Q: The target is a TIGR03757 family integrating conjugative element protein from Pasteurellaceae.

Target sequence: MCFRYIVGLAGVFPALLWAEFQRPIPDTSITVYTTQAYPIQQTELANAIYLIDGVDNLENVLAQRLSSTPDIAERQIGTFFNSAEGMKYQKQLQDAYVGVIEAWQTGVMKVPAIVFDDRKSEPSVIYGETNVSKAIQLYKTSLRGKY

Starting binder: SIIKKIFKFAEEKLGIKMSEYFNIDELSDDDIPEVMKKTLNLFKKEIKKGKKPIYFLLILQPFLKIYIKILKK

Predicted complex (target, then binder):
């Protein structure tokens, strides 16, 4: 099957079928929770991807700026968070914790996790899968099996 | 009581009166999941409003750190 016509009309049909099978479920939000230890494939199919280990990195950056003396560290926190660099850090920390908070509210118990939320029922969570397209297929199969 | 220790820190160091949101005298450590849920919702609202929520984050951090460890195993 090395024919150039695969690039033409005949070559497009298999890709179109696979894209159709991997198309997100209408009105369903797809959110991924992971760490750098579990790289995610097909991320363009997800609405959001959160790295929950990003919080640790940001906290280490702050900790490195602080004195080991508690009274000095407390004053350093106040000064830092009124600075332009502190405001940028605060935004980054807020964004990192949004993912953790949303995972908690959803009931995510471990990572990697891919959450499907149709806003009609409790979210469905698929654990241990790092390929979003495969998770979509698993989710679609579970919907057909609910009879 | 972990909840009372965290809320005492919030009042003394951050000036945040958690009694405006919770009846502290009626809470026990068995209430941690519900307290965390309400506090998380307050924190999320304050971030979306654009307020500086770092002080609420410091209140939540002990709870969230436990949860992050559970997620990572």
């Amino acid at each position: 099957m090395c024919f150039r016509y695969i690039v033409g009309l005949a070559g497009v049909f298999p890709a179109l079928l696979w894209a159709e099978f991997q198309r997100p479920i209408p009105d369903t939000s797809i959110t991924v929770y992971t760490t750098q230890a579990y790289p995610i494939q097909q991320t363009e199919l997800a609405n959001a991807i959160y790295l929950i280990d990003g919080v640790d990195n940001l906290e280490n950056v702050l900790a490195q700026r602080l004195s080991s003396t508690p009274d000095i560290a407390e004053r350093q926190i106040g000064t830092f968070f009124n600075s332009a660099e502190g405001m940028k850090y605060q935004k980054q920390l807020q964004d990192a914790y949004v993912g953790v908070i949303e995972a908690w509210q959803t009931g995510v118990m471990k990572v990697p996790a891919i959450v499907f939320d149709d806003r009609k029922s409790e979210p469905s969570v698929i654990y241990g899968e790092t390929n979003v397209s495969k998770a979509i297929q698993l989710y679609k199969t579970s919907l057909r099996g609910k009879y | 009581s972990i909840i009372k220790k965290i809320f005492k820190f919030a009042e003394e160091k951050l000036g945040i009166k958690m009694s405006e949101y919770f009846n502290i005298d009626e809470l026990s450590d068995d209430d941690i999941p519900e307290v965390m849920k309400k506090t998380l919702n307050l924190f999320k609202k304050e971030i979306k409003k654009g307020k500086k929520p770092i002080y609420f984050l410091l209140i939540l951090q002990p709870f969230l750190k436990i949860y992050i460890k559970i997620l990572k195993k």

A: Every structure and outcome here comes from a computer prediction, with nothing measured in a lab.

Q: The first trial pairs M36Y in the binder's second helix with K72R in its third. What do the original residues touch, and what happens?

A: The starting binder has no reliable placement on the target, so their contacts are unknown. Predicted binding is reduced. The variant can't be placed either, which leaves the cause open, and both swaps are dropped.

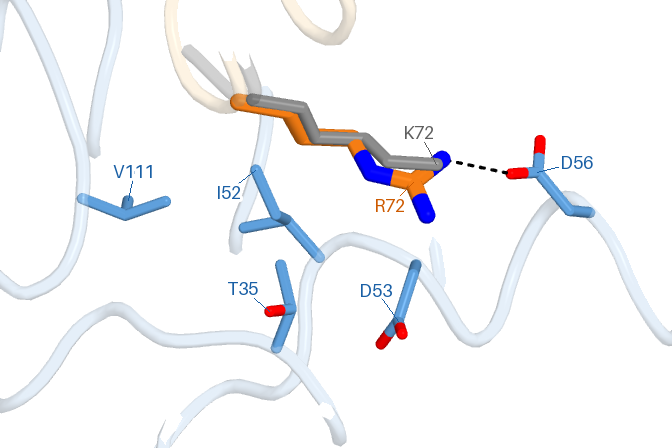
Binder swap K72R, old side chain in gray and new in orange, with target residues including I52, D53 and D56 in blue. The close-ups each come from a single predicted structure, whose polar contacts are dashed; the discussion ignores those that don't recur across predictions.

Q: What about K72R with Y67R, also in the third helix?

A: Again there are no dependable contacts to start from, and the modelled interaction gets weaker. No settled pose emerges to explain why. The starting design remains the running best.

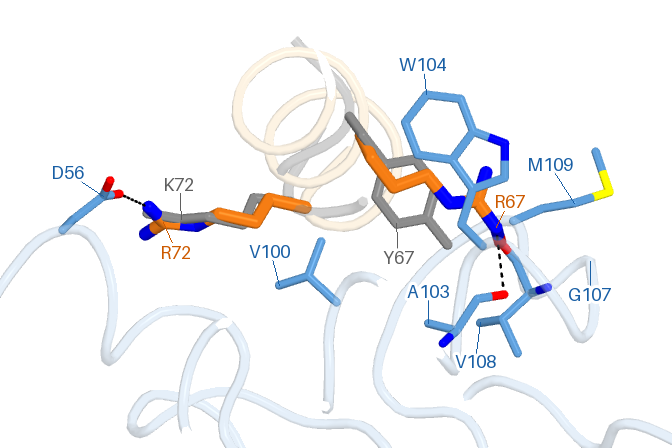
Binder swaps Y67R and K72R, with target residues including D56, V100 and W104.

Q: And L40I, in the second helix?

A: The leucine's contacts are unknown too. Predicted binding is improved, making this the running best. The binder now takes a definite pose, with I40 against target I101 and W104. Isoleucine branches closer to the backbone than leucine, a shape that may fit this hydrophobic patch better.

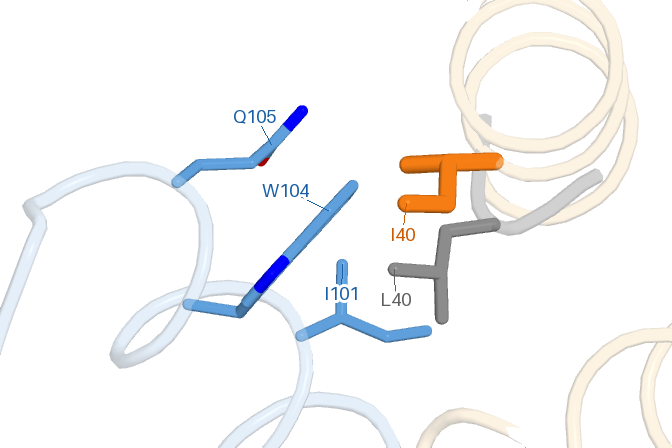
Binder swap L40I, with target I101, W104 and Q105.

Q: How does the same exchange fare in the third helix, as L60I?

A: Binder L60 only grazes target I101. The swap reduces predicted binding and is discarded. The pose becomes uncertain, which so light a contact hardly explains; isoleucine's lower preference for helices may contribute.

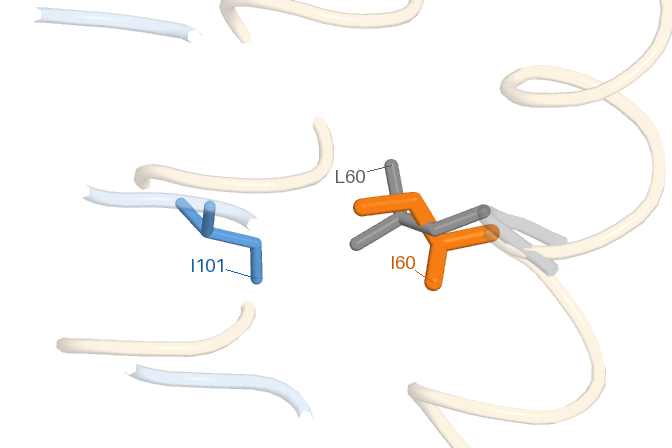
Binder swap L60I in overlay, with target I101.

Q: What does L71H do, near the end of that helix?

A: Binder L71 nestles among target I52, V108, M109 and K110, and its backbone hydrogen-bonds to that of V111. The modelled interaction gets much weaker, so leucine stays. The variant has no reliable pose, probably because histidine's polar ring suits this largely greasy site poorly.

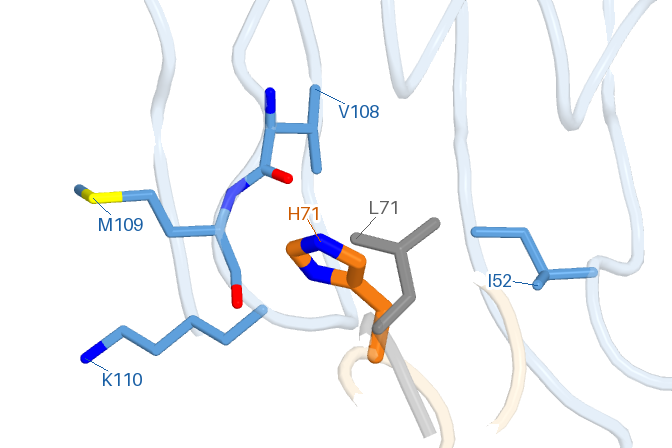
Binder swap L71H, with target I52, V108, M109 and K110.

Q: And L71D, replacing the same leucine and its contacts?

A: Predicted binding is again greatly reduced, and the swap is rejected. The binder's placement is uncertain here too. Burying a charge is costly, and both results suggest a need for a nonpolar side chain.

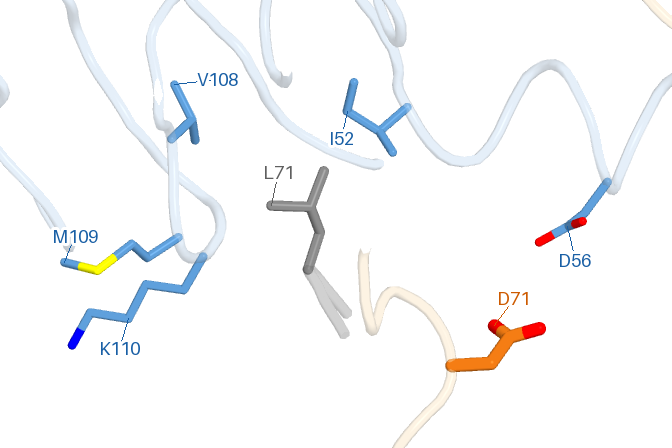
Binder swap L71D in overlay, with target I52, D56, V108, M109 and K110.

Q: One helical turn back, what happens with Y67E?

A: Binder Y67 lies against target V100, A103 and W104 and hydrogen-bonds to the backbone of A103, W104 and V108. Glutamate weakens the modelled interaction and isn't kept. No dependable pose remains. Presumably glutamate can't replace a ring that covers nonpolar surface while holding a hydroxyl to the target's backbone.

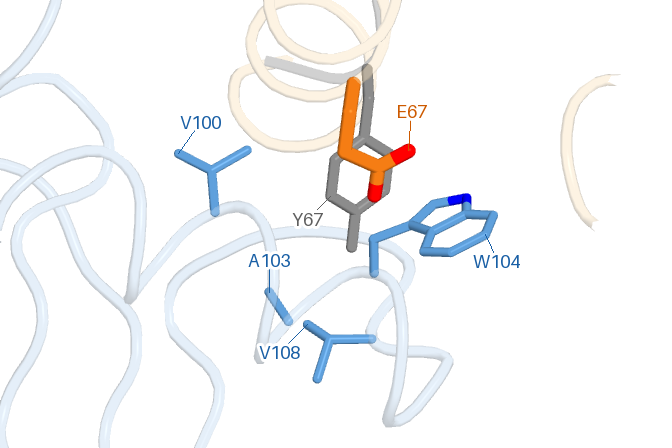
Binder swap Y67E, with target V100, A103, W104 and V108.

Q: What about K52S, in the loop before the third helix?

A: Binder K52 makes no lasting contact with the target. Predicted binding is essentially unchanged, so the running best still carries only L40I. The serine brushes target Q90 and Q94, apparently too lightly to matter.

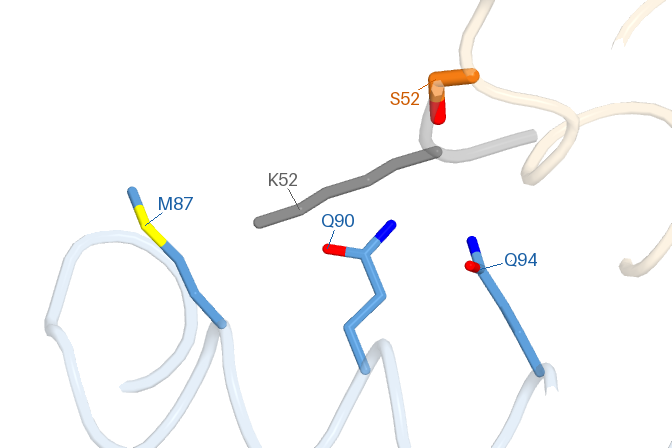
Binder swap K52S, with target M87, Q90 and Q94.

Q: The next trial combines K37Y and I47K in the second helix. How does it go?

A: Binder K37 has no consistent target partner, and I47 just skims target V98. Predicted binding is greatly improved, and both swaps join the running best. K47 rests on target Q94 and forms a salt bridge with D95, while Y37 finds no steady partner. Elsewhere, binder I54 gains target Q90, and binder I68 loses target V55. The charge pair is a plausible cause, but neither swap is tested alone.

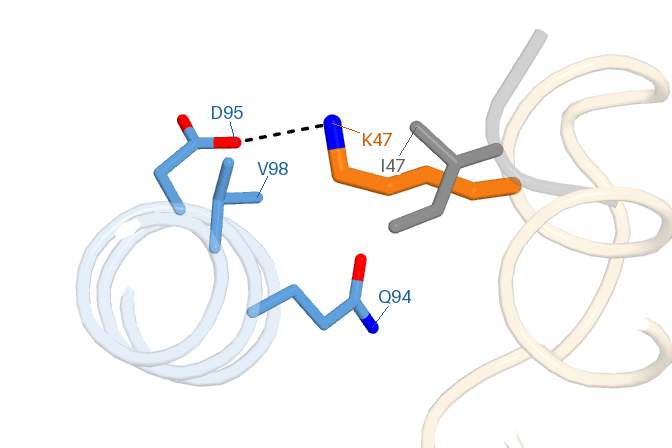
Binder swap I47K, with target Q94, D95 and V98.

Q: What comes of L64S with Y67M, in the third helix?

A: Binder L64 sits on target Y97, V100 and I101, beside Y67 with its packing and backbone hydrogen bonds. The modelled interaction gets far weaker, and neither swap is retained. S64 reaches only Y97, and M67 meets V100, I101 and W104 without those bonds. The pose shifts, bringing binder M36 and Y37 onto target I101 and taking binder I40 off I101 and W104. Lost hydrophobic bulk and lost hydrogen bonds could each be responsible.

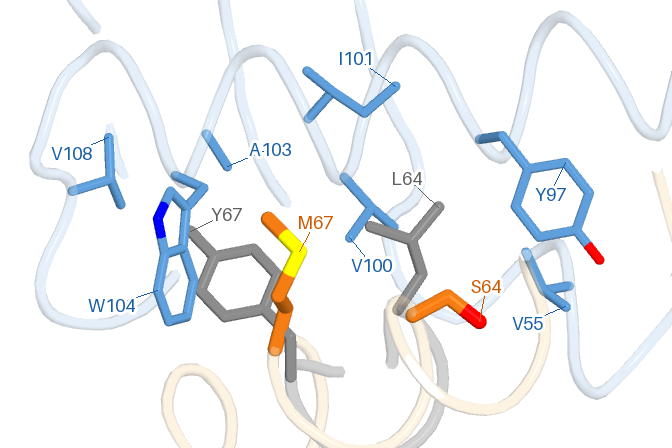
Binder swaps L64S and Y67M, with target residues including Y97, V100, I101 and W104.

Q: And L57Q, earlier in that helix?

A: Binder L57 presses against target L93, Q94 and Y97. Predicted binding is sharply reduced, so the running best stands. Glutamine holds no steady contact. Binder I68 regains target V55, but binder K44, I54 and K65 lose target Q105, Q90 and E59, respectively. A polar amide probably prefers water to the surface that leucine covers.

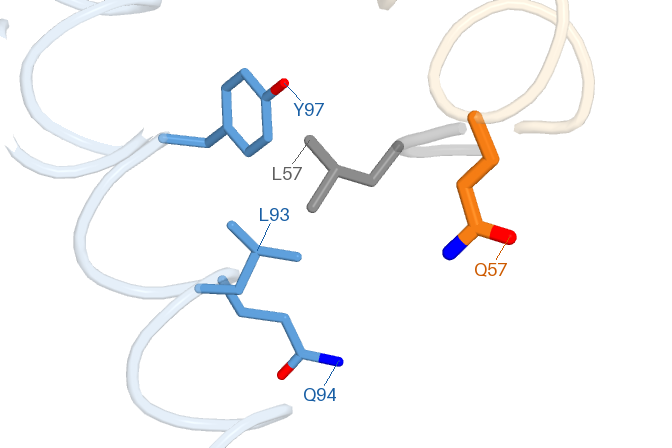
Binder swap L57Q, with target L93, Q94 and Y97.

Q: What does I32V do, in the second helix?

A: Binder I32 has no regular contact with the target. The modelled interaction gets stronger, and the swap is carried forward. Valine has no such contact either, but binder Y37 now leans on target W104, while binder P53 leaves target Q94. The effect seems indirect, perhaps through a small change in how the binder's helices pack.

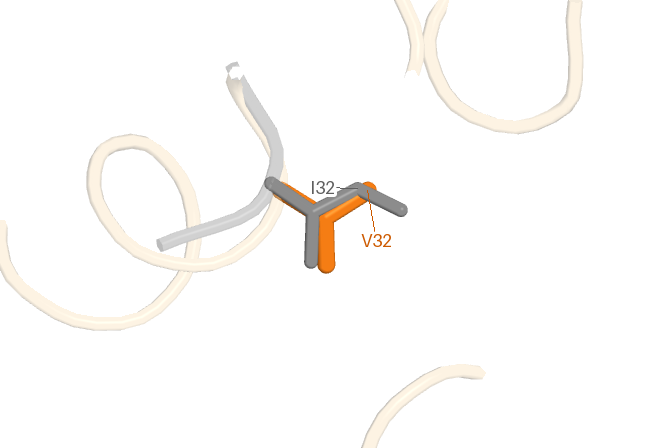
Binder swap I32V in overlay, with no target residue near enough to draw.

Q: How about E12N, in the first helix?

A: Binder E12 lightly touches target P70. With asparagine, predicted binding is reduced, so glutamate stays. N12 hydrogen-bonds to target E74 and the pose moves. Binder I2 and K5 gain contacts, but I40 loses target I101, and binder F43 loses target Q94 and I101. The first helix's gains may not repay the second's lost packing.

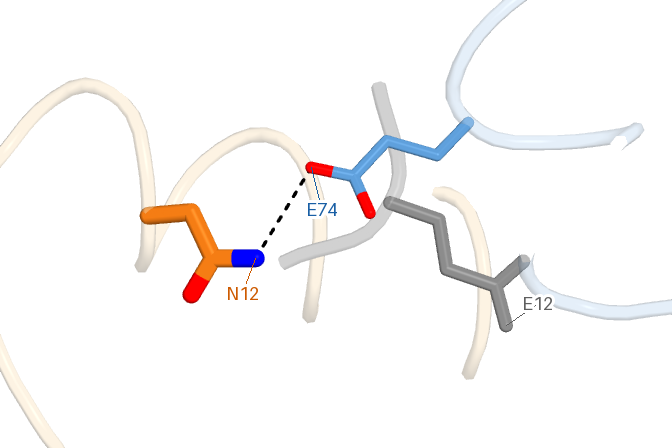
Binder swap E12N in overlay, with target E74.

Q: What happens with I70F, in the third helix?

A: Binder I70 only just reaches target M109. This swap improves predicted binding and enters the running best. F70 packs properly against M109, likely because the larger ring spans the gap, and aromatic rings pair well with methionine.

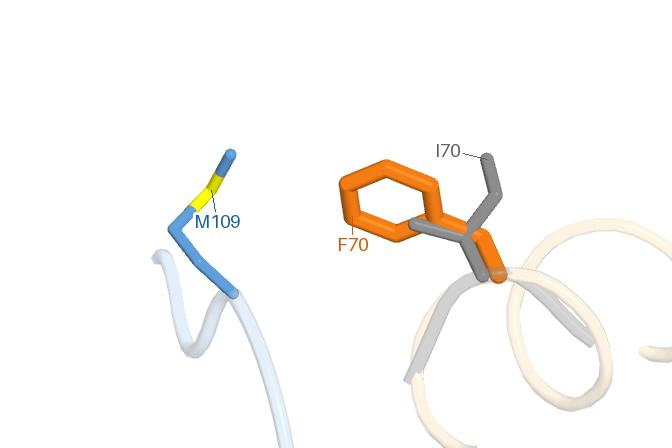
Binder swap I70F, with target M109.

Q: And phenylalanine at position 57, as L57F?

A: The leucine still contacts target L93, Q94 and Y97. The modelled interaction gets much weaker, and the swap is set aside. F57 keeps those partners, and binder Q61 gains a hydrogen bond to target E59. However, binder E12, K13 and L14 lose target P70, S67 and I77, respectively. Accommodating the ring may disturb how the first helix sits.

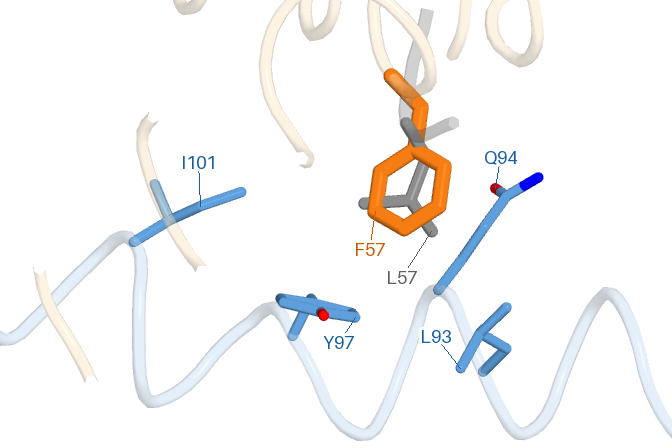
Binder swap L57F, with target L93, Q94, Y97 and I101.

Q: What about a smaller side chain against those same partners, with L57V?

A: Predicted binding is greatly reduced, and leucine is kept. Valine touches target Q94 and Y97 but misses L93. As with phenylalanine, binder Q61 bonds to target E59 and the same first-helix contacts vanish. With polar, larger and smaller replacements all faring badly, the site seems to need both leucine's shape and its hydrophobicity.

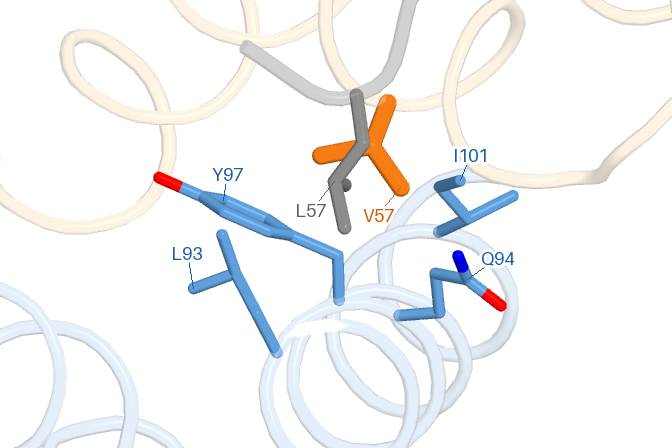
Binder swap L57V, with target L93, Q94, Y97 and I101.

Q: Which design is best overall?

A: The one carrying I32V, K37Y, L40I, I47K and I70F. Its predicted binding is greatly improved over the start, and its interface is modelled with confidence.

Final binder: SIIKKIFKFAEEKLGIKMSEYFNIDELSDDDVPEVMYKTINLFKKEKKKGKKPIYFLLILQPFLKIYIKFLKK

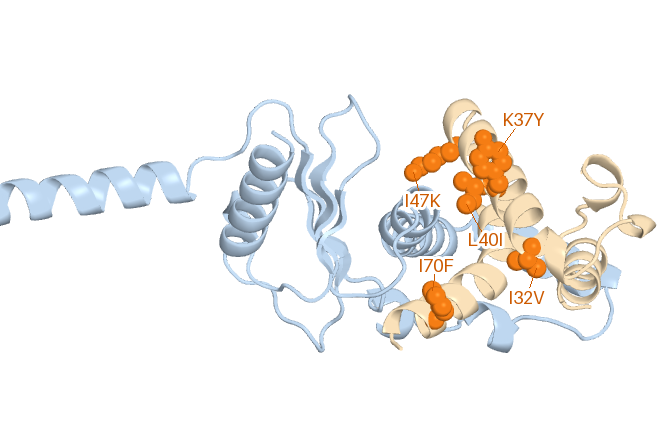
The whole final complex, with the target pale blue, the binder pale orange and side chains that differ from the start as orange spheres.

Q: So what does this target want from a binder?

A: The predictions favor a hydrophobic face along the binder's third helix. That means leucine at 57 against target L93 and Y97, leucine at 71 among I52, V108 and M109, and phenylalanine at 70 on M109. Tyrosine at 67 supplies both packing and hydrogen bonds to the target's backbone. Binder L64 covers target Y97, V100 and I101, though it is never changed alone.

On the second helix, they favor isoleucine at 40 against target I101 and W104, with valine at 32 off the interface. Binder Y37 and K47 are favored as a pair, although K47's salt bridge isn't among the final design's contacts. The first helix adds contacts with target S67, P70 and I77.

The predictions argue against polar or charged replacements at 57 and 71, resizing L57, giving up the ring at 67, and isoleucine at 60. They also caution against gaining a hydrogen bond at the expense of packing elsewhere.